# A minibinder against a Cro/CI family regulator

The target is a Cro/CI family transcriptional regulator from Enterobacteriaceae, or possibly one domain of it.

Target sequence: MNIAQHLAATLKTLRQQRGWSLSRLAEETGVSKAMLGQIERNESSPTVATLWKIATGLNVPFSAFIVRTPAPRPPRLIRSSRRWW

Starting binder, 92 residues: SMTEAEKQAILMQIIYEGILEIRREVYAEFDRMGKLNGREKRKLIRKFKRKIKRKAKRKMKKVNFSDADRREFEGWFIPVGLQTVQWEIAQN

Computed backbone of the complex, before any changes:
């Protein structure tokens, strides 16, 4: 999957995970709804500056749109007991 | 002459390659060092900041950009690379 295909899929996934419409995504990122729709449909490639605005509004690193792998796995050590039983 | 769209595609490809390289190298440090304390994290971030600057210069030699375009693209590559490093190290 090339960069553009991954970018489009990732944008859609991150928006959908938050339950956001394209209009809400536009509000959070400062990028027009039309442009975001084109990016999600792989009809337009964003500039680096536009992608930076998108990542910032979604509160994810820029690299989330470049690499398929999520954040590094946590250490195998048992975490604090807050959520363990 | 090169269009803006063509320049942005090249910049994105360079960033893509750079992020993959940076991530691989950070994980190699994690394998060597294990869990890092705050001091070790700051030291590793400084090490990678120098590496990112060297990578930026090396990658720009592979493209035929004007000096102004090269500076603009380096101005994106370095902050993006550093954010990647900081994010990955914070997840350690």
């Amino acid at each position: 999957m090339n960069i553009a295909q991954h970018l489009a899929a990732t944008l859609k996934t991150l928006r959908q995970q938050r339950g956001w419409s394209l209009s809400r995504l536009a509000e959070e990122t400062g990028v027009s709804k039309a442009m975001l729709g084109q990016i999600e449909r792989n009809e337009s490639s964003p500039t680096v500056a536009t992608l930076w605005k998108i990542a910032t509004g979604l509160n994810v690193p820029f690299s989330a749109f470049i690499v398929r792998t999520p954040a590094p796995r946590p250490p195998r050590l048992i975490r604090s007991s807050r959520r363990w039983w | 002459s090169m269009t803006e769209a063509e320049k942005q595609a090249i910049l994105m490809q360079i960033i893509y390659e750079g992020i993959l390289e940076i991530r691989r190298e950070v994980y190699a440090e994690f394998d060597r060092m294990g869990k890092l304390n705050g001091r070790e994290k700051r030291k590793l971030i400084r090490k990678f900041k120098r590496k990112i600057k060297r990578k930026a210069k090396r990658k720009m030699k592979k493209v035929n950009f004007s000096d102004a375009d090269r500076r603009e693209f380096e101005g994106w590559f370095i902050p993006v690379g550093l954010q990647t490093v900081q994010w990955e190290i914070a997840q350690n």

The site is largely nonpolar. It includes the target's helical residues I3, V48, A49, L51, W52, F62, S63 and I66, and its loop residues T47, P61 and V67. The binder meets it with helices 1 and 3.

All structures and binding effects here are computed, not measured, and may be mistaken. Each variant is compared with its parent, the best design so far.

## Q83G

Q83G is a large predicted loss for binding. In the parent, Q83 on helix 3 rests against target W52 and P61 and hydrogen-bonds to the backbone of F62. Glycine can make none of these side-chain contacts and may also weaken the helix. The variant has no reliably modeled binding mode.

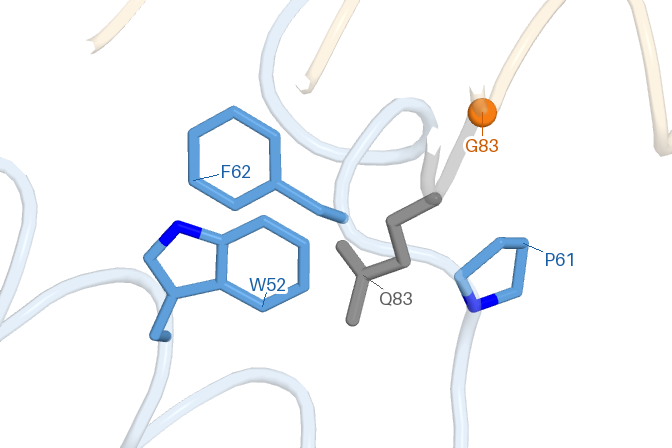
Q83G beside target W52, P61 and F62, with the old side chain in gray, the new residue in orange and target residues in blue. Only one of the repeated predictions is pictured each time, with dashes for its possible hydrogen bonds; only those that persist from model to model count as bonds in the text.

## M12S/Y16I

After M12S/Y16I, the predicted affinity is lower. On helix 1, M12 touches target V48 and L51, whereas serine meets T47 and hydrogen-bonds to the V48 backbone. Binder I16 keeps the tyrosine's contact with target I66 but loses I3, and the binder shifts. Reduced nonpolar coverage is a plausible cause, though the mutations cannot be judged separately.

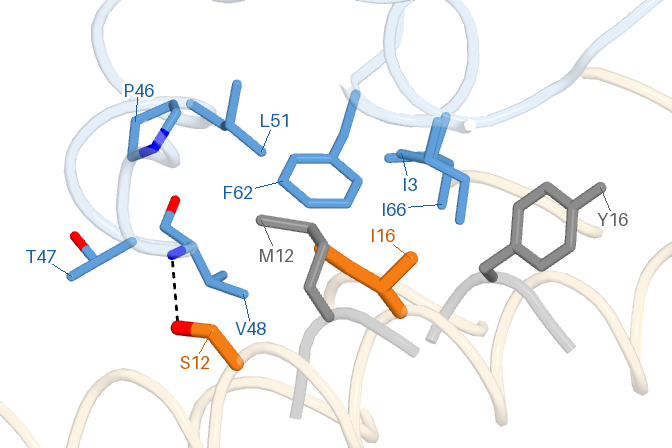
M12S/Y16I with target I3, V48, L51 and I66.

## R23E

The modeled complex suggests that R23E loosens binding. R23, on helix 1, only grazes target T69, while glutamate lies against V67. The binder moves: its L20 gains target I66, but its I15 and I19 lose target F62 and S63, respectively. The charge reversal may contribute.

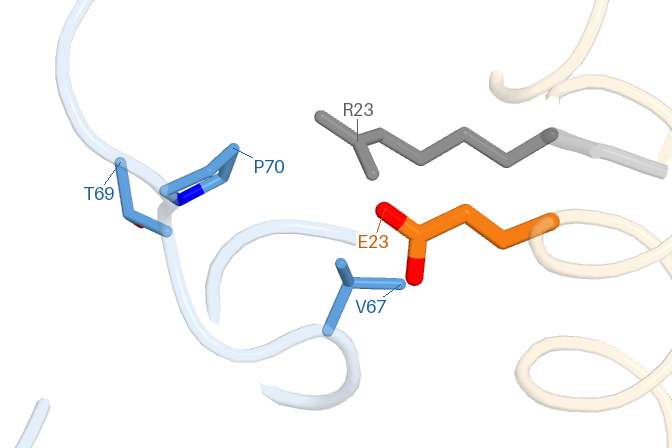
R23E with target V67, T69 and P70.

## L11N

L11N is predicted to be roughly binding-neutral. Leucine on helix 1 sits against target V48, which asparagine scarcely reaches. This contact seems dispensable, perhaps because binder M12, I15 and W76 also cover that valine. The parent is retained.

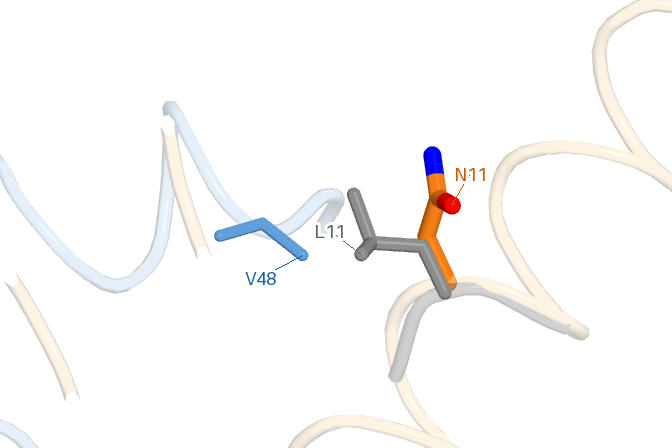
L11N beside target V48, with the parent overlaid on the new pose.

## R23P/N92F

After R23P/N92F, the computed affinity is far lower, and no dependable complex emerges. In the parent, R23 only brushes target T69, and the terminal N92 has no stable contact. Proline probably disrupts helix 1, although an effect of the phenylalanine cannot be excluded.

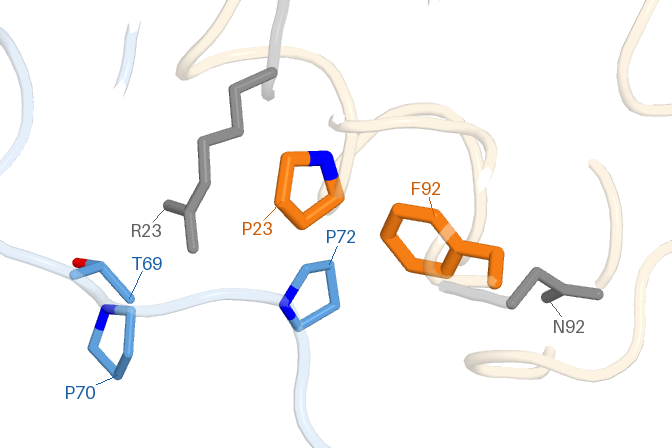
R23P/N92F overlaid on the parent's pose, with target T69, P70 and P72.

## Q8M/I19M

Modeling suggests that Q8M/I19M greatly loosens binding. Both positions lie on helix 1: Q8 touches target T47 and hydrogen-bonds to the V48 backbone, while I19 nestles among target F62, S63 and I66. The variant cannot be placed with confidence. Methionine lacks both glutamine's amide and isoleucine's branched shape, and either difference could matter.

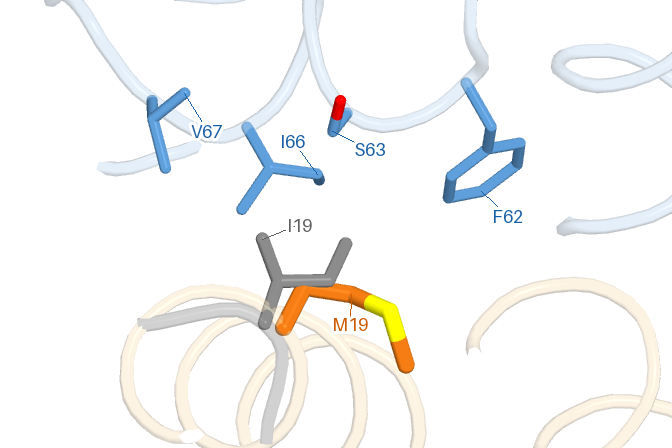
I19M overlaid on the parent's pose, with target F62, S63, I66 and V67.

## R23N

R23N is about neutral for predicted binding and is not carried forward. Like glutamate, asparagine trades a glancing contact with target T69 for V67. The binder shifts, with the same gain at its L20 and the same losses at I15 and I19, so those losses alone cannot explain R23E. Here binder Q13 also reaches target I3, which may compensate.

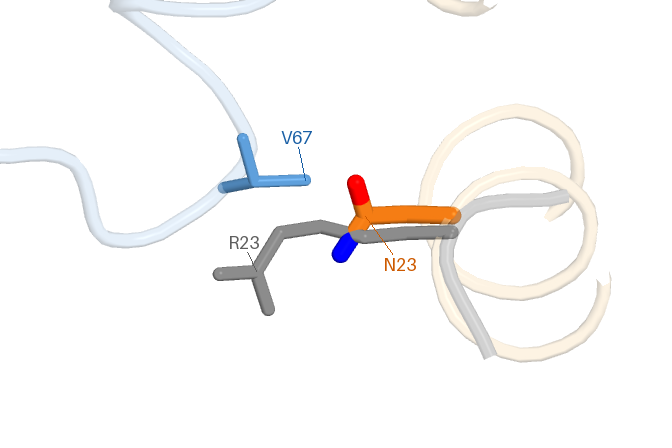
R23N beside target V67, with the parent overlaid on the new pose.

## Y27M

After Y27M, the expected affinity is lower. Neither side chain at this helix 1 position touches the target consistently, and binder L20 even gains target I66. The contacts do not explain the loss.

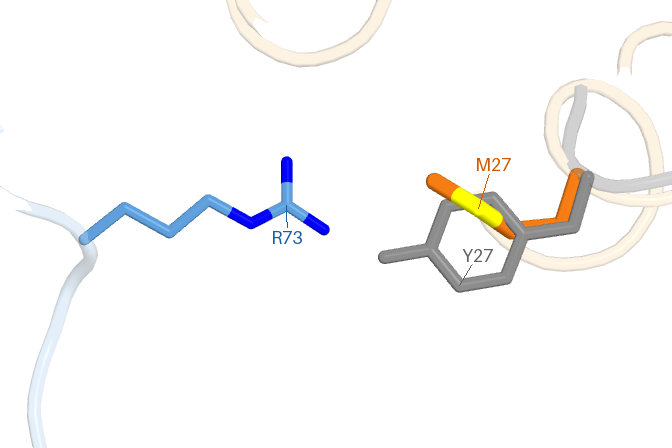
Y27M and target R73, with the parent overlaid on the new pose.

## M12Q

The modeled complex suggests that M12Q loosens binding sharply. Glutamine keeps target V48 but gives up L51. Binder Q8, I15 and I19 lose target T47, F62 and S63, respectively, although binder Y16 gains F62. A polar amide appears to be a poor substitute for methionine on this hydrophobic patch, despite its similar length.

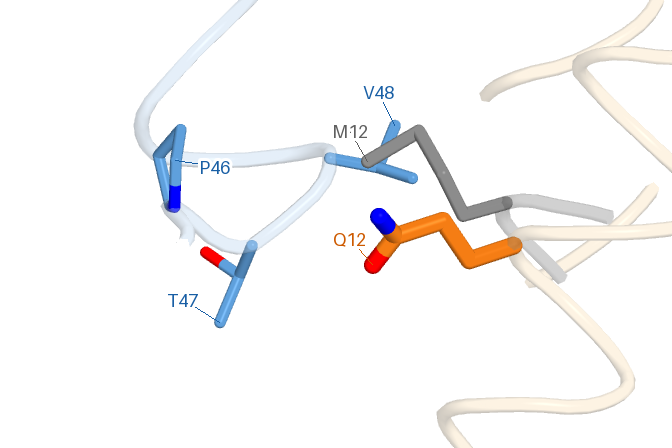
M12Q with target P46, T47 and V48, the parent overlaid on the new pose.

## Y27K

Y27K is a predicted loss for binding. Lysine, like tyrosine, makes no lasting target contact. Since methionine also fares worse, the aromatic ring may support the binder's own fold, but the interface offers no direct evidence.

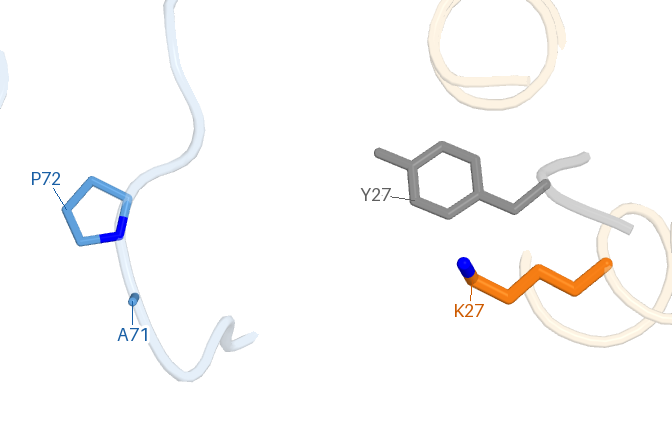
Y27K with target A71 and P72.

## Q8F

After Q8F, the predicted affinity is much lower, and the binder's placement becomes uncertain. The phenyl ring cannot reproduce glutamine's hydrogen bond to the target V48 backbone, and it may be too bulky to sit beside T47.

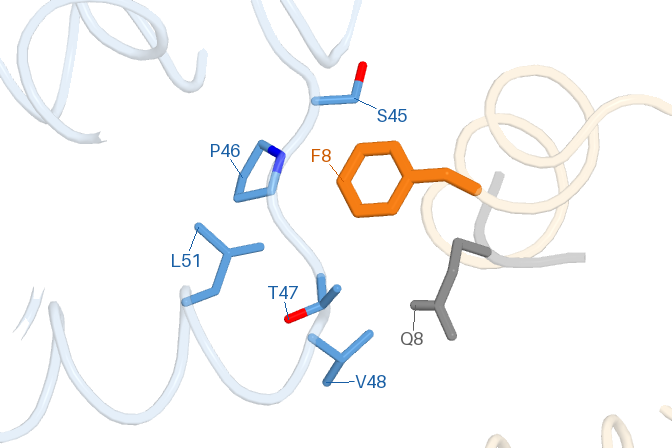
Q8F with target S45, P46, T47, V48 and L51.

## L20T/V80T

In the model, L20T/V80T greatly loosens binding. Binder position 20 still touches target V67. On helix 3, T80 keeps target F62 but replaces valine's packing against W52 with a hydrogen bond, and binder I19 loses target S63. Both mutations bring hydroxyl groups to nonpolar surfaces, and the new bond may not repay the cost of stripping away their water.

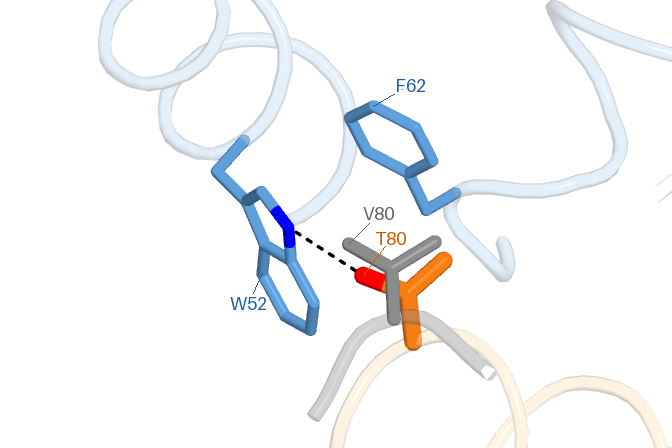
V80T with target W52 and F62.

## Q83E

Q83E is a computed loss for binding. Glutamate retains target P61 and a hydrogen bond to the F62 backbone but leaves W52. Binder I15 and I19 also lose target F62 and S63. A charged group probably suits these nonpolar surroundings less well than a neutral amide.

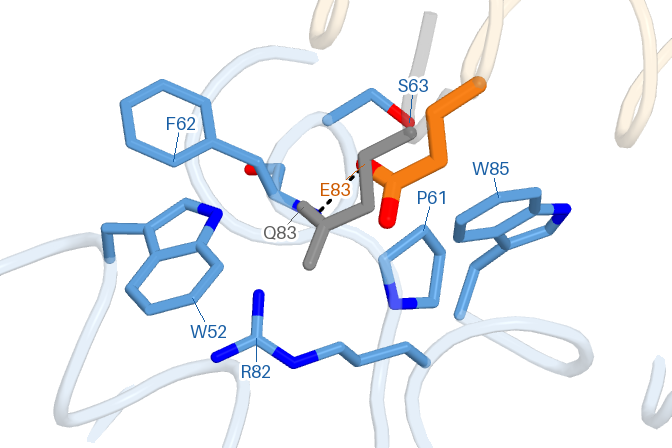
Q83E with target W52, P61, F62 and S63.

## Q8H

After Q8H, the modeled affinity is far lower. Histidine keeps neither the contact with target T47 nor the bond to the V48 backbone, and binder I15 and I19 slip from target F62 and S63. Together with Q8F, this suggests that a rigid ring cannot stand in for the flexible glutamine.

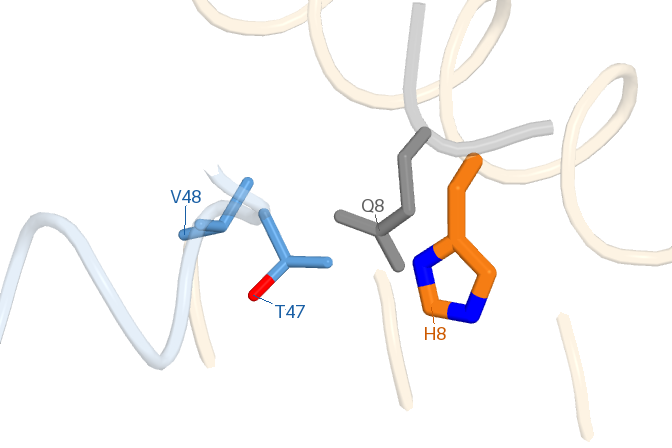
Q8H with target T47 and V48.

## Y16R

The modeled complex suggests that Y16R tightens binding, and this variant becomes the parent. Arginine touches target I3 and I66 just as tyrosine does, plausibly through its aliphatic stem, leaving its charge in water. Farther along helix 1, R23 gains target P70, which may account for some of the benefit.

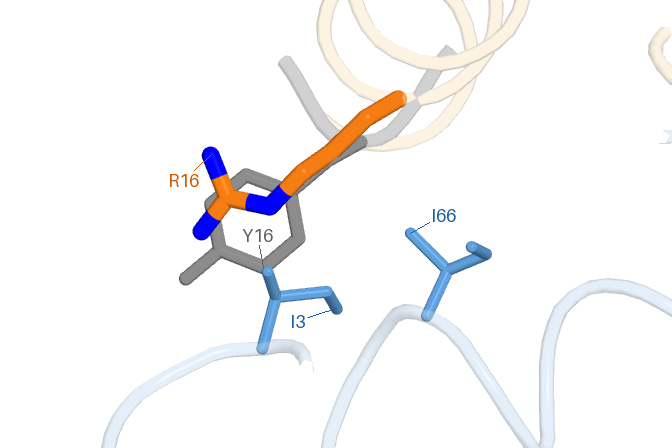
Y16R with target I3 and I66.

## R23H

R23H is a predicted gain for binding and joins Y16R in the parent. Before the mutation, R23 hydrogen-bonds to the target T69 backbone and touches P70. Histidine lies against target V67 instead, and the binder shifts so that its L20 meets target I66. Unlike R23E and R23N, this move costs no contacts at binder I15 or I19. That may explain the advantage, although those variants came from a different parent.

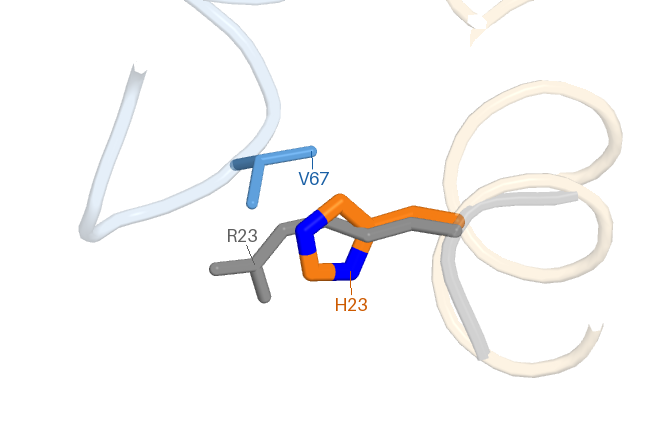
R23H beside target V67, with the previous binder overlaid on the new pose.

## Q83N

After Q83N, the predicted affinity is lower. Asparagine keeps target W52 and the bond to the F62 backbone but loses P61. Binder W87 gains target V60, while binder M12 loses a contact it has in this parent with target F62. Shorter by a methylene, asparagine seems unable to span the same surface as glutamine.

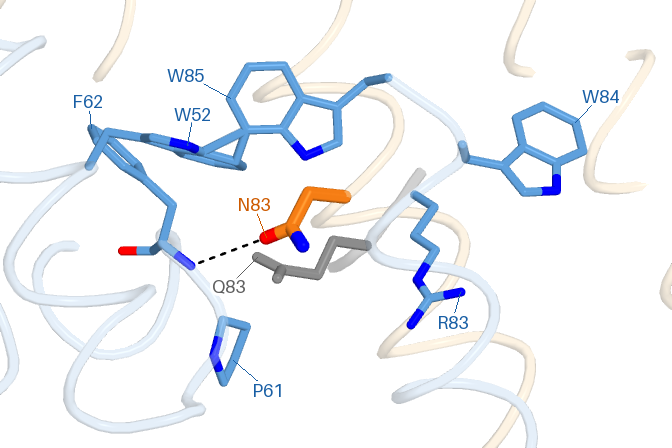
Q83N with target W52, P61 and F62.

## R16E/P79R

Modeling suggests that R16E/P79R tightens binding, and both mutations are carried forward. Binder E16 still touches target I3 and I66 despite the charge reversal. On helix 3, P79 has no stable target contact, whereas arginine lies against target W52. Arginine often pairs well with aromatic rings, and removing proline may steady the helix, but neither mutation is tested alone.

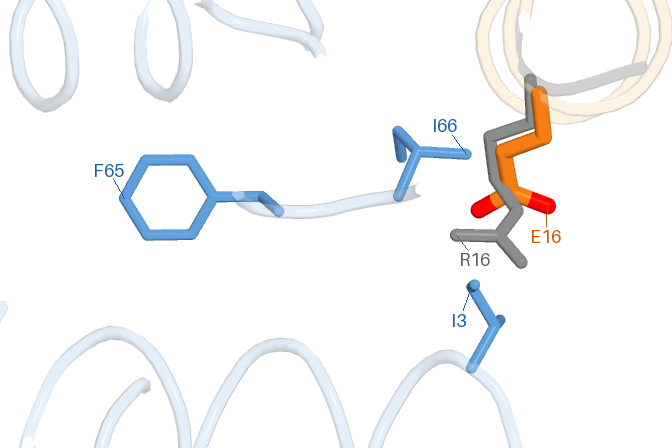
R16E with target I3, F65 and I66.

## L11E/Q83V

L11E/Q83V is a large predicted loss for binding. Binder E11 all but loses leucine's contact with target V48. Binder V83 keeps target W52 and P61 and adds W84 and W85, but its side chain cannot hydrogen-bond to the F62 backbone. Binder M12 also loses target L51 and F62. The earlier single mutations point to position 83, though a charge at position 11 may add to the cost.

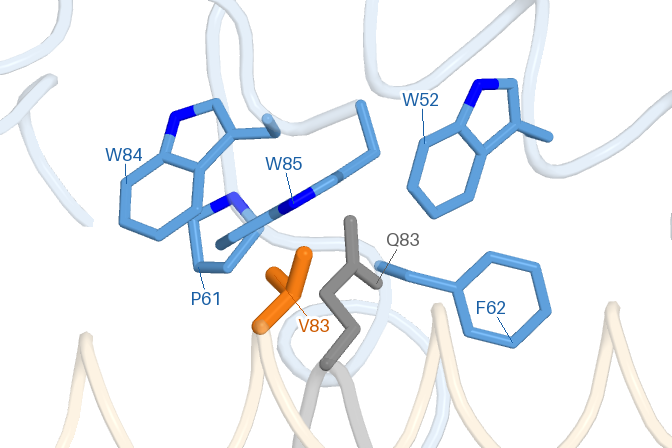
Q83V with target W52, P61, F62, W84 and W85.

## The resulting design: Y16E/R23H/P79R

The best design overall is the R16E/P79R variant, which differs from the start by Y16E/R23H/P79R. Its predicted binding is far better than that of the starting design, and its interface is modeled with confidence.

Final sequence: SMTEAEKQAILMQIIEEGILEIHREVYAEFDRMGKLNGREKRKLIRKFKRKIKRKAKRKMKKVNFSDADRREFEGWFIRVGLQTVQWEIAQN

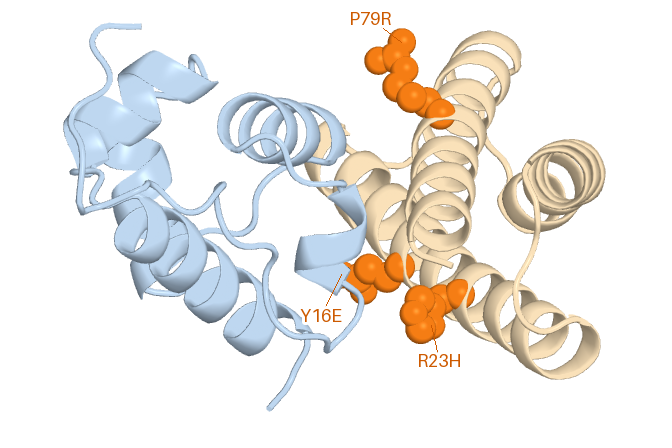
The final complex, with the target in pale blue, the binder in pale orange and the side chains changed by Y16E/R23H/P79R as orange spheres.

## What this target wants from a binder

The predictions favor a nonpolar core. Binder M12, I15 and I19 on helix 1 cover target V48, L51, F62 and I66, while binder W76, V80 and W87 on helix 3 extend the coverage to target A49, W52 and P61. Glutamine is preferred at binder position 83, where it combines packing with a hydrogen bond to the target F62 backbone. It is also preferred at position 8, although the final model shows only its contact with target T47.

Other binder positions allow more variety. The favored designs have a side chain at 16 long enough to reach target I3 and I66, with either charge accommodated. They place histidine at 23 against target V67 and, together with E16, arginine at 79 against target W52. Position 11 tolerates asparagine.

The predictions argue against rings at binder position 8, polar residues at 12, and shorter or acidic residues at 83. They also disfavor paired threonines at 20 and 80, probably proline at 23, and methionine or lysine in place of Y27, even though that tyrosine makes no steady contact with the target.